Q: The target is peptidyl-tRNA hydrolase from an archaeon, and the binder is an antibody Fv with a heavy chain (H:) and a light chain (L:), each numbered straight through from its first residue.
Target: MKQAIVARRDLGMGEGKLAAQVAHASLSAYEDTGRRARTEWKGSGQKKVVLGADSESQLFELADKADTQGVPYAVVRDAGHTELEPGTVTALAVGPGSETLIDRVTGELPLY
Starting Fv: VH: EVQLQQSGTVLARPGASVKMSCEASGYTFTGRKIHWVKQRPGQGLEWIGAINAKNGLISYIQKFKGKAKLTAVTSTTSVYMELSSLTNEDSAVYYCTLGLGEDQRDYWGQGTLVTVSA VL: EIVLTQSPVTLSVTPGDSVSLSCRASRDIYDLLHWFQQTSHESPRLLIKYATTLESGIPSRFSGSGSGTDFTLSINSVETEDFGMYFCQQIYSGKITFGGGTKLEIK
Every structure here is a computed model, and every verdict on binding is read from those models and the scores of their interfaces, not from an experiment.
The starting Fv is the first template. What's H:S59→W, in the second heavy loop (CDR-H2), likely to do to binding?

A: Likely diminish it, and by a large margin in the predictions. In the template, H:S59 is a small polar residue that hydrogen-bonds to the target's D64. With tryptophan there, the model finds no placement it trusts, so no new contact can be read. A likely reason is that a big, mostly apolar ring is a poor substitute for a small hydroxyl beside an acid. The template stays as it was.

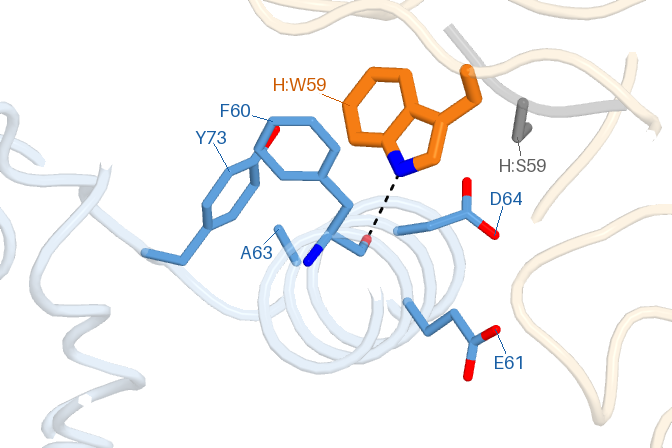
H:S59→W, with the old side chain in gray, the new one in orange and the target's F60, E61, A63, D64 and Y73 in blue. Throughout, dashed lines are the polar contacts of just the one model drawn; the text goes by what most predictions agree on, which may be fewer bonds.

Q: Consider H:R32→K in CDR-H1 together with L:S93→T in CDR-L3. Does the pair raise, lower, or preserve binding to the target?

A: Lowers it, with a large predicted drop. Both swaps are conservative: one keeps a positive charge, the other keeps a hydroxyl. Nor does either old residue do much in the template, where H:R32 only grazes the target's D67 and G70, and L:S93 its K65 and T68. The variant's pose is too uncertain to interpret, the contacts don't explain the fall, and the pairing hides which swap matters. The template is unchanged.

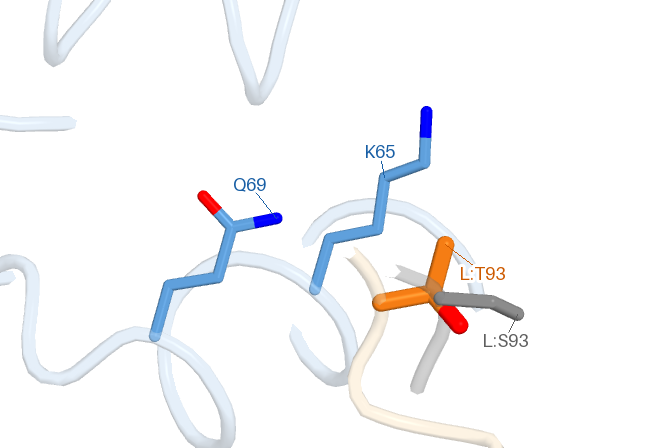
L:S93→T laid onto the earlier design's pose, near the target's K65 and Q69.

Q: Will L:L32→R in CDR-L1, made along with L:Y92→F in CDR-L3, let the binder engage the target more strongly?

A: No, much less strongly, by prediction. L:L32 lies against the target's Q69 and R104, while L:Y92 rests on K65 and hydrogen-bonds to Q69 through its backbone. The variant yields no dependable pose. The arginine is the likelier problem, since it brings a positive charge up to the positive R104, but the two swaps were never separated. The template carries on unaltered.

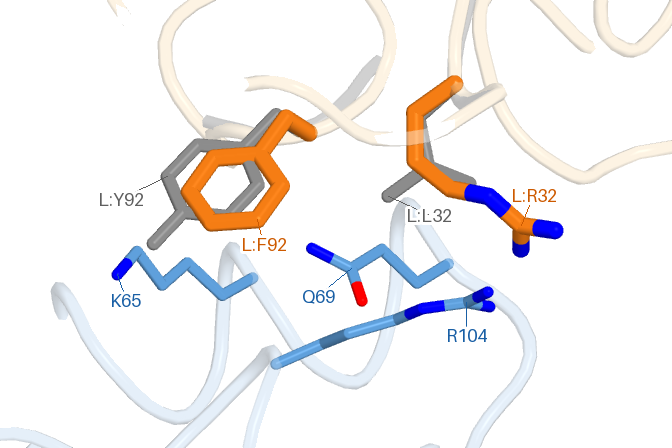
L:L32→R and L:Y92→F laid onto the earlier design's pose, with the target's K65, Q69 and R104.

Q: Statement: L:I91→V, in CDR-L3, would impair recognition of the target. True?

A: True, recognition would be badly impaired, according to the models. L:I91 packs against the target's T68, and valine is merely a slightly smaller apolar side chain, so a mild effect might seem reasonable. Instead the predicted complex loses its definition. The contacts offer no clear reason for so large a drop from so small a trim. The template keeps its isoleucine.

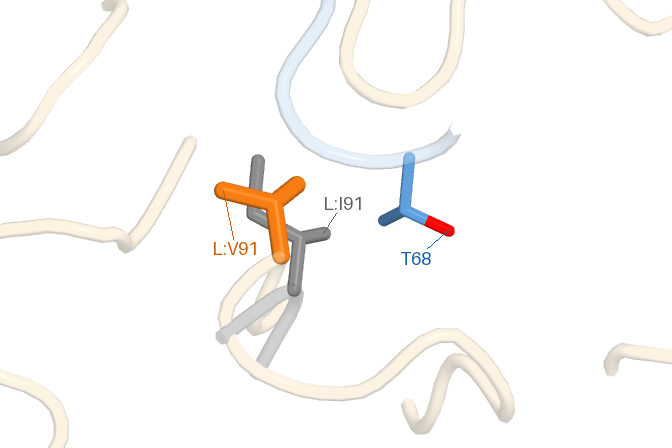
L:I91→V beside the target's T68.

Q: Rate H:R32→H in CDR-H1 plus H:L57→R in CDR-H2 as a modification to the binder's binding.

A: Harmful, most likely, and severely so in the predictions. H:R32 makes only light contact with the target's D67 and G70, but H:L57 packs on F60, A63 and D64. No reliable arrangement emerges for the variant. Putting a charged arginine where leucine met the apolar F60 and A63 probably costs something, though H:R32→H may share the blame. Neither swap is kept.

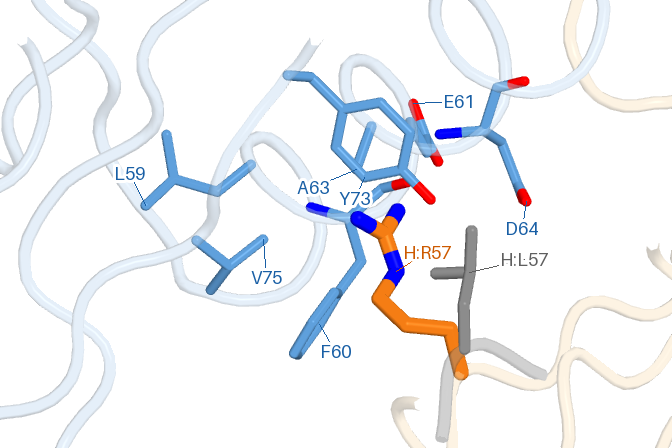
H:L57→R laid onto the earlier design's pose, with the target's L59, F60, E61, A63, D64, Y73 and V75.

Q: True or false: the L:G94→N variant, changed in CDR-L3, would outperform the running best in binding the target.

A: False, it would underperform by a wide margin, on the computed evidence. L:G94 sits close to the target's D64, K65 and T68 without leaning on any of them. Asparagine adds a side chain where there was none, and the model no longer commits to a pose. Lack of room is a plausible cause, but it is an inference. The glycine stays in the template.

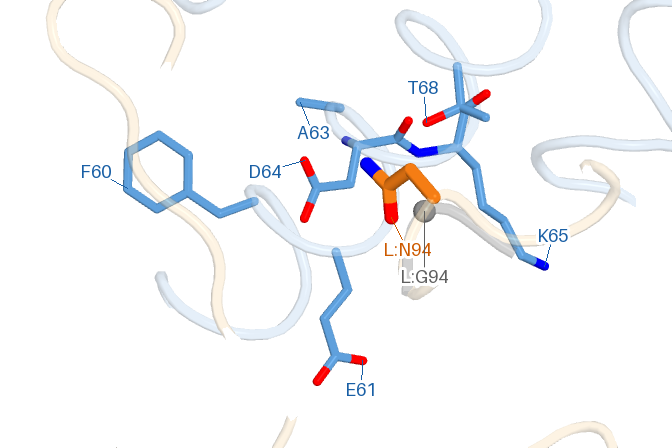
L:G94→N laid onto the earlier design's pose, near the target's F60, E61, A63, D64, K65 and T68.

Q: What are L:Y30→E and L:L32→N, both in CDR-L1, likely to do to binding when made together?

A: Likely diminish it, and heavily, the predictions say. In the template, L:Y30 packs on the target's R104, and L:L32 covers both Q69 and R104. Glutamate could in principle attract R104, yet the variant has no trustworthy pose to show such a pairing. The two swaps together remove an aromatic and an apolar surface, which may outweigh any added charge. Which one does more harm is unknown, and the template stands.

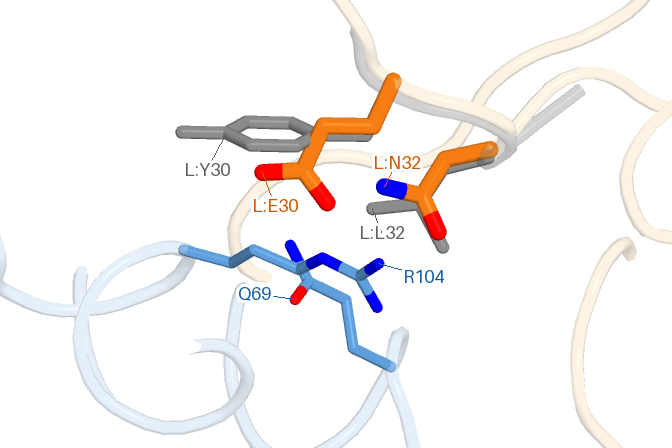
L:Y30→E and L:L32→N laid onto the earlier design's pose, with the target's Q69 and R104.

Q: Consider H:K33→M in CDR-H1 with L:I91→T in CDR-L3. Does the pair raise, lower, or preserve binding to the target?

A: Raises it, by a clear predicted step. H:K33 had a salt bridge to the target's D64, a hydrogen bond to T68 and packing on D67. H:M33 gives up the first two, still packs on D67 and hydrogen-bonds to it through its backbone. L:T91 keeps the packing on T68 and adds hydrogen bonds with it, one from its side chain to T68's backbone.

Nearby, H:H35 now bonds to D67, and H:N52 shifts its bond from D67 to Y73. Threonine's hydroxyl probably helps at a polar spot, but the pair can't be split into separate credits. Both swaps enter the new template.

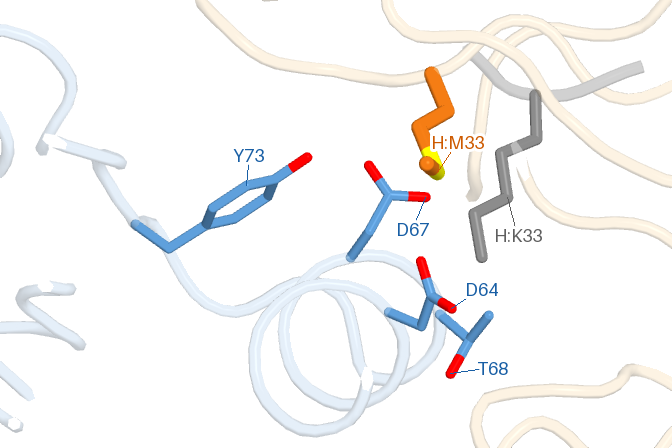
H:K33→M, with the target's D64, D67, T68 and Y73.

Q: Will H:G101→S, in CDR-H3, let the binder engage the target more strongly?

A: Yes, more strongly, in the models. H:G101 hardly met the target's G70, whereas H:S101 packs on it. Elsewhere, H:R32 now forms a salt bridge with D67. The small side chain probably fills a little space against a residue that has no side chain of its own. The serine joins the template.

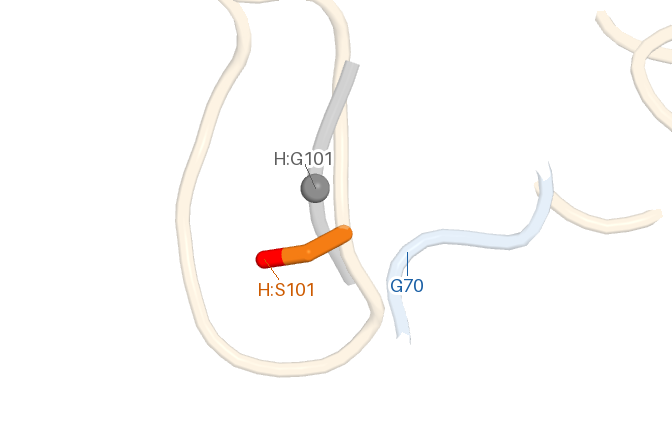
H:G101→S beside the target's G70.

Q: Statement: L:T91→P, in CDR-L3, would impair recognition of the target. True?

A: True, recognition would be strongly impaired, as predicted. L:T91 uses both its backbone and its side chain to hydrogen-bond with the target's T68. Proline has no hydroxyl and no backbone N–H, so it can't replace all of that, which likely explains why the model loses confidence in the pose. The template retains threonine.

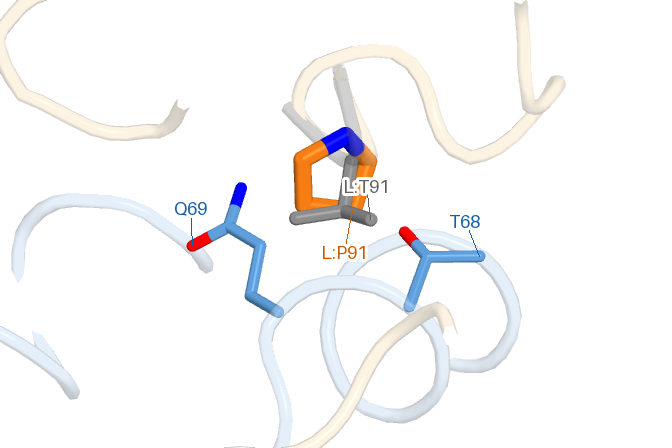
L:T91→P laid onto the earlier design's pose, with the target's T68 and Q69.

Q: Rate H:R32→Q, in CDR-H1, as a modification to the binder's binding.

A: Harmful, most likely, with a large predicted loss. In the current template H:R32 forms a salt bridge with the target's D67. Glutamine is polar but uncharged, so that ionic attraction can't survive, and no confident placement replaces it. Here the swap stands alone, so the loss belongs to this position. Arginine remains in the template.

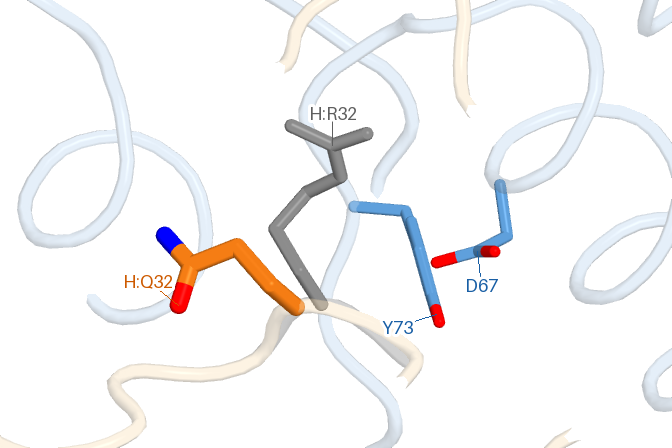
H:R32→Q laid onto the earlier design's pose, with the target's D67 and Y73.

Q: True or false: the variant with H:N52→D in CDR-H2 and L:G94→F in CDR-L3 would outperform the running best in binding the target.

A: False, it would fall far short, by prediction. H:N52 hydrogen-bonds to the target's Y73, and L:G94 now offers a backbone hydrogen bond to T68. The variant's pose can't be relied on. A bulky phenylalanine in place of glycine may crowd that contact, but the aspartate came with it, so the blame stays shared. The template is untouched.

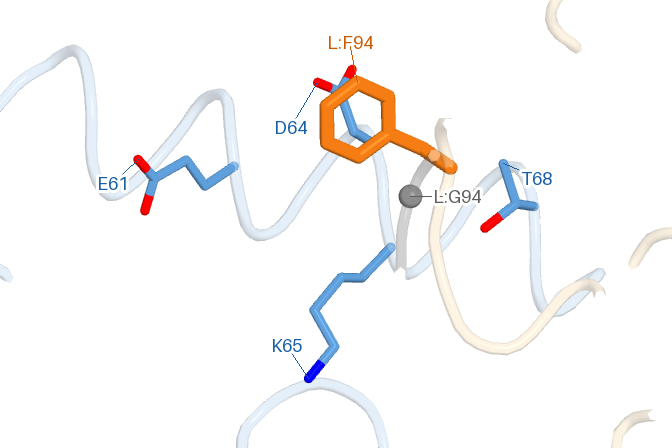
L:G94→F laid onto the earlier design's pose, with the target's E61, D64, K65 and T68.

Q: What's L:K95→R, in CDR-L3, likely to do to binding?

A: Likely diminish it, and greatly, on the computed evidence. The swap keeps the positive charge, and L:K95 has only a glancing contact with the target's T68. Even so, the modelled complex becomes uncertain. Nothing in the contacts accounts for this. The template keeps its lysine.

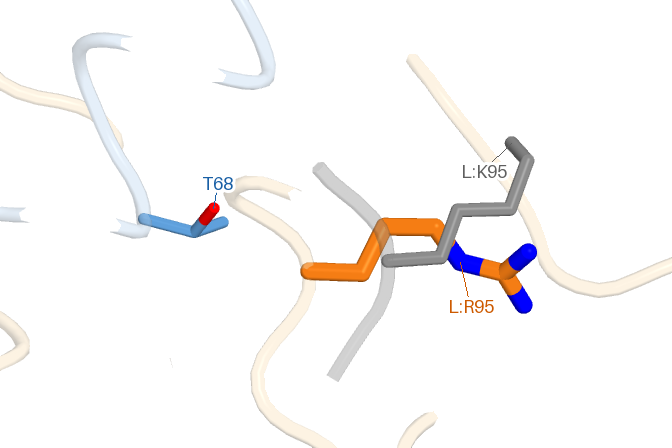
L:K95→R laid onto the earlier design's pose, near the target's T68.

Q: Consider H:N55→F, in CDR-H2. Does it raise, lower, or preserve binding to the target?

A: Raises it, a clear gain in the predictions. H:N55 contributed a backbone hydrogen bond to the target's R77. H:F55 keeps that bond, and its ring packs on Y73, A74 and V75. Around it, H:M33 also packs on D64, H:L57 reaches V75, and H:G56 adds a backbone bond to R77, while L:Y50 loses a bond to the backbone of Q69. An aromatic ring probably suits this partly apolar strand better than a polar amide. Phenylalanine goes into the template.

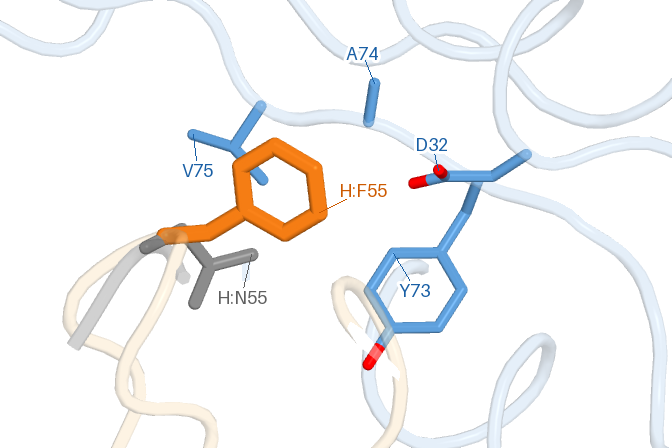
H:N55→F, with the target's D32, Y73, A74 and V75.

Q: Will L:G94→R, in CDR-L3, let the binder engage the target more strongly?

A: No, far less strongly, the models suggest. L:G94 makes a backbone hydrogen bond to the target's T68. Arginine brings length and charge, and though the acidic D64 is near, no reliable pose shows the two meeting. Bulk at a tight position is the likely trouble, and K65's positive charge may not help. Glycine stays in the template.

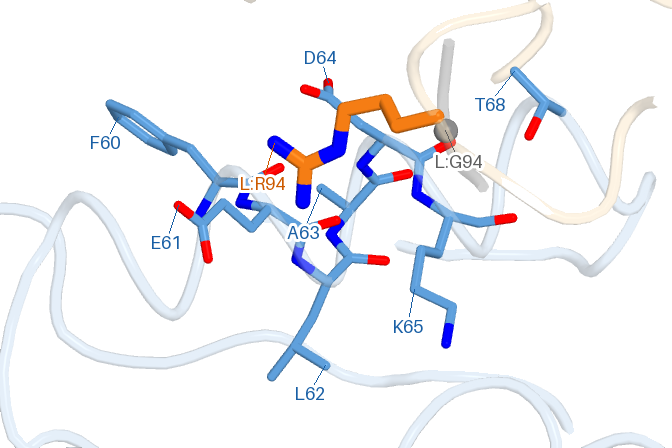
L:G94→R laid onto the earlier design's pose, with the target's F60, E61, L62, A63, D64, K65 and T68.

Q: Statement: H:G56→V, in CDR-H2, would impair recognition of the target. True?

A: True, recognition would be severely impaired, by prediction. H:G56 hydrogen-bonds to the target's R77 through its backbone, while H:V56 does little more than brush R77. Contacts farther off go too: H:S101 no longer packs on G70, and L:T91 and L:G94 lose backbone bonds to Q69 and T68. Valine's added bulk probably disturbs the close backbone approach. The template keeps H:G56.

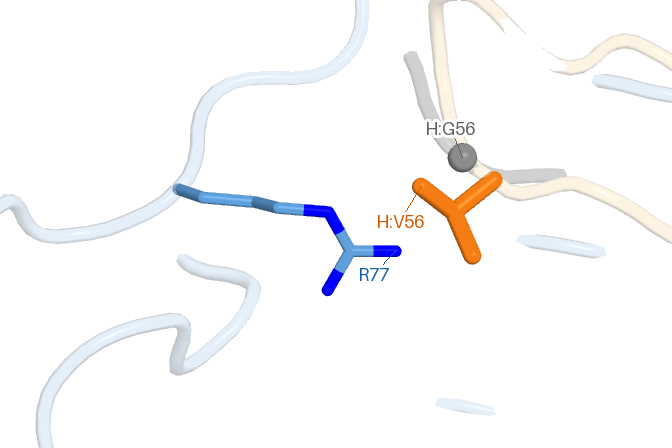
H:G56→V beside the target's R77.

Q: Rate L:L32→D, in CDR-L1, as a modification to the binder's binding.

A: Harmful, most likely, and by a large predicted margin, despite attractive new contacts. L:L32 packs on the target's Q69. L:D32 instead hydrogen-bonds to Q69 and forms a salt bridge with R104, but L:T91 and L:G94 lose their backbone bonds to Q69 and T68. The new charge pair apparently doesn't repay what goes missing, perhaps including leucine's apolar packing. The template stands.

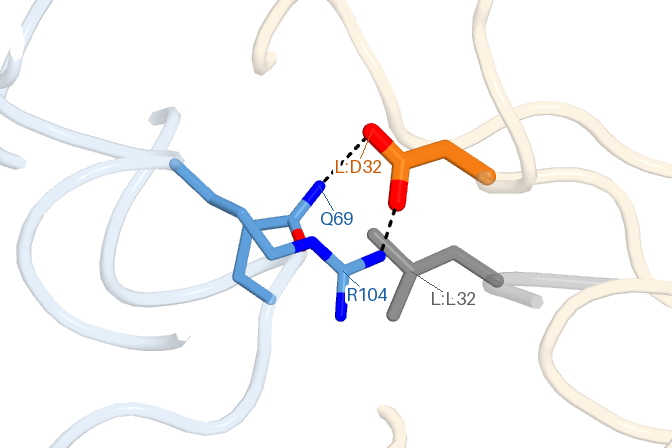
L:L32→D, with the target's Q69 and R104.

Q: Which design is the overall best, then?

A: The template that came out of H:N55→F. It carries H:K33→M, L:I91→T, H:G101→S and H:N55→F, and is predicted to bind far better than the starting Fv.
Final Fv: VH: EVQLQQSGTVLARPGASVKMSCEASGYTFTGRMIHWVKQRPGQGLEWIGAINAKFGLISYIQKFKGKAKLTAVTSTTSVYMELSSLTNEDSAVYYCTLGLSEDQRDYWGQGTLVTVSA VL: EIVLTQSPVTLSVTPGDSVSLSCRASRDIYDLLHWFQQTSHESPRLLIKYATTLESGIPSRFSGSGSGTDFTLSINSVETEDFGMYFCQQTYSGKITFGGGTKLEIK

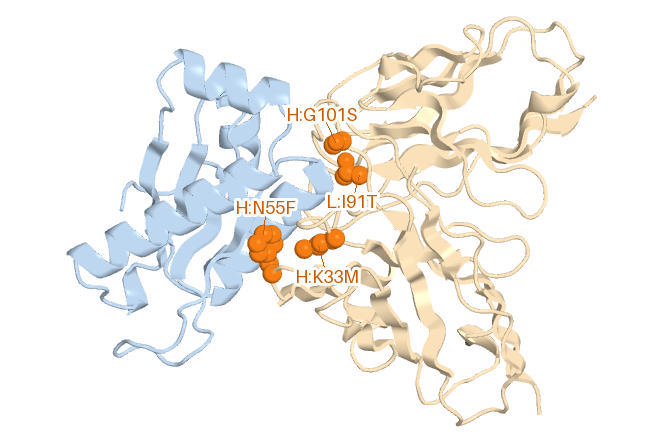
The whole final complex, target in pale blue and binder in pale orange, with the side chains that differ from the start as orange spheres.

Q: What does this target want from a binder?

A: The predictions favor an apolar and aromatic patch from CDR-H2: phenylalanine at H:55 over Y73, A74 and V75, and leucine at H:57 against F60 and V75. Beside it, H:G56 should stay glycine so its backbone can reach R77, and H:S59 should stay small and polar for D64.

Around D67, they favor arginine at H:32. Methionine at H:33 is acceptable even without lysine's salt bridge, though it was tested only alongside L:I91→T. A small serine at H:101 suits G70.

On the light chain, threonine at L:91 matches T68 best among the residues tried, with the same doubt about shared credit. L:G94 tolerates no tested side chain, although phenylalanine was tried only in a pair. Leucine at L:32 is favored over every polar or charged replacement, with only aspartate tested alone. L:Y30 and L:D31 already serve R104, by packing and by a salt bridge.

What to avoid, then, is bulk at the glycines that approach the target by backbone, and trading apolar packing for charge. A new salt bridge alone is weak evidence of a better design, and even gentle swaps such as L:K95→R can be predicted to fail for reasons the contacts don't show.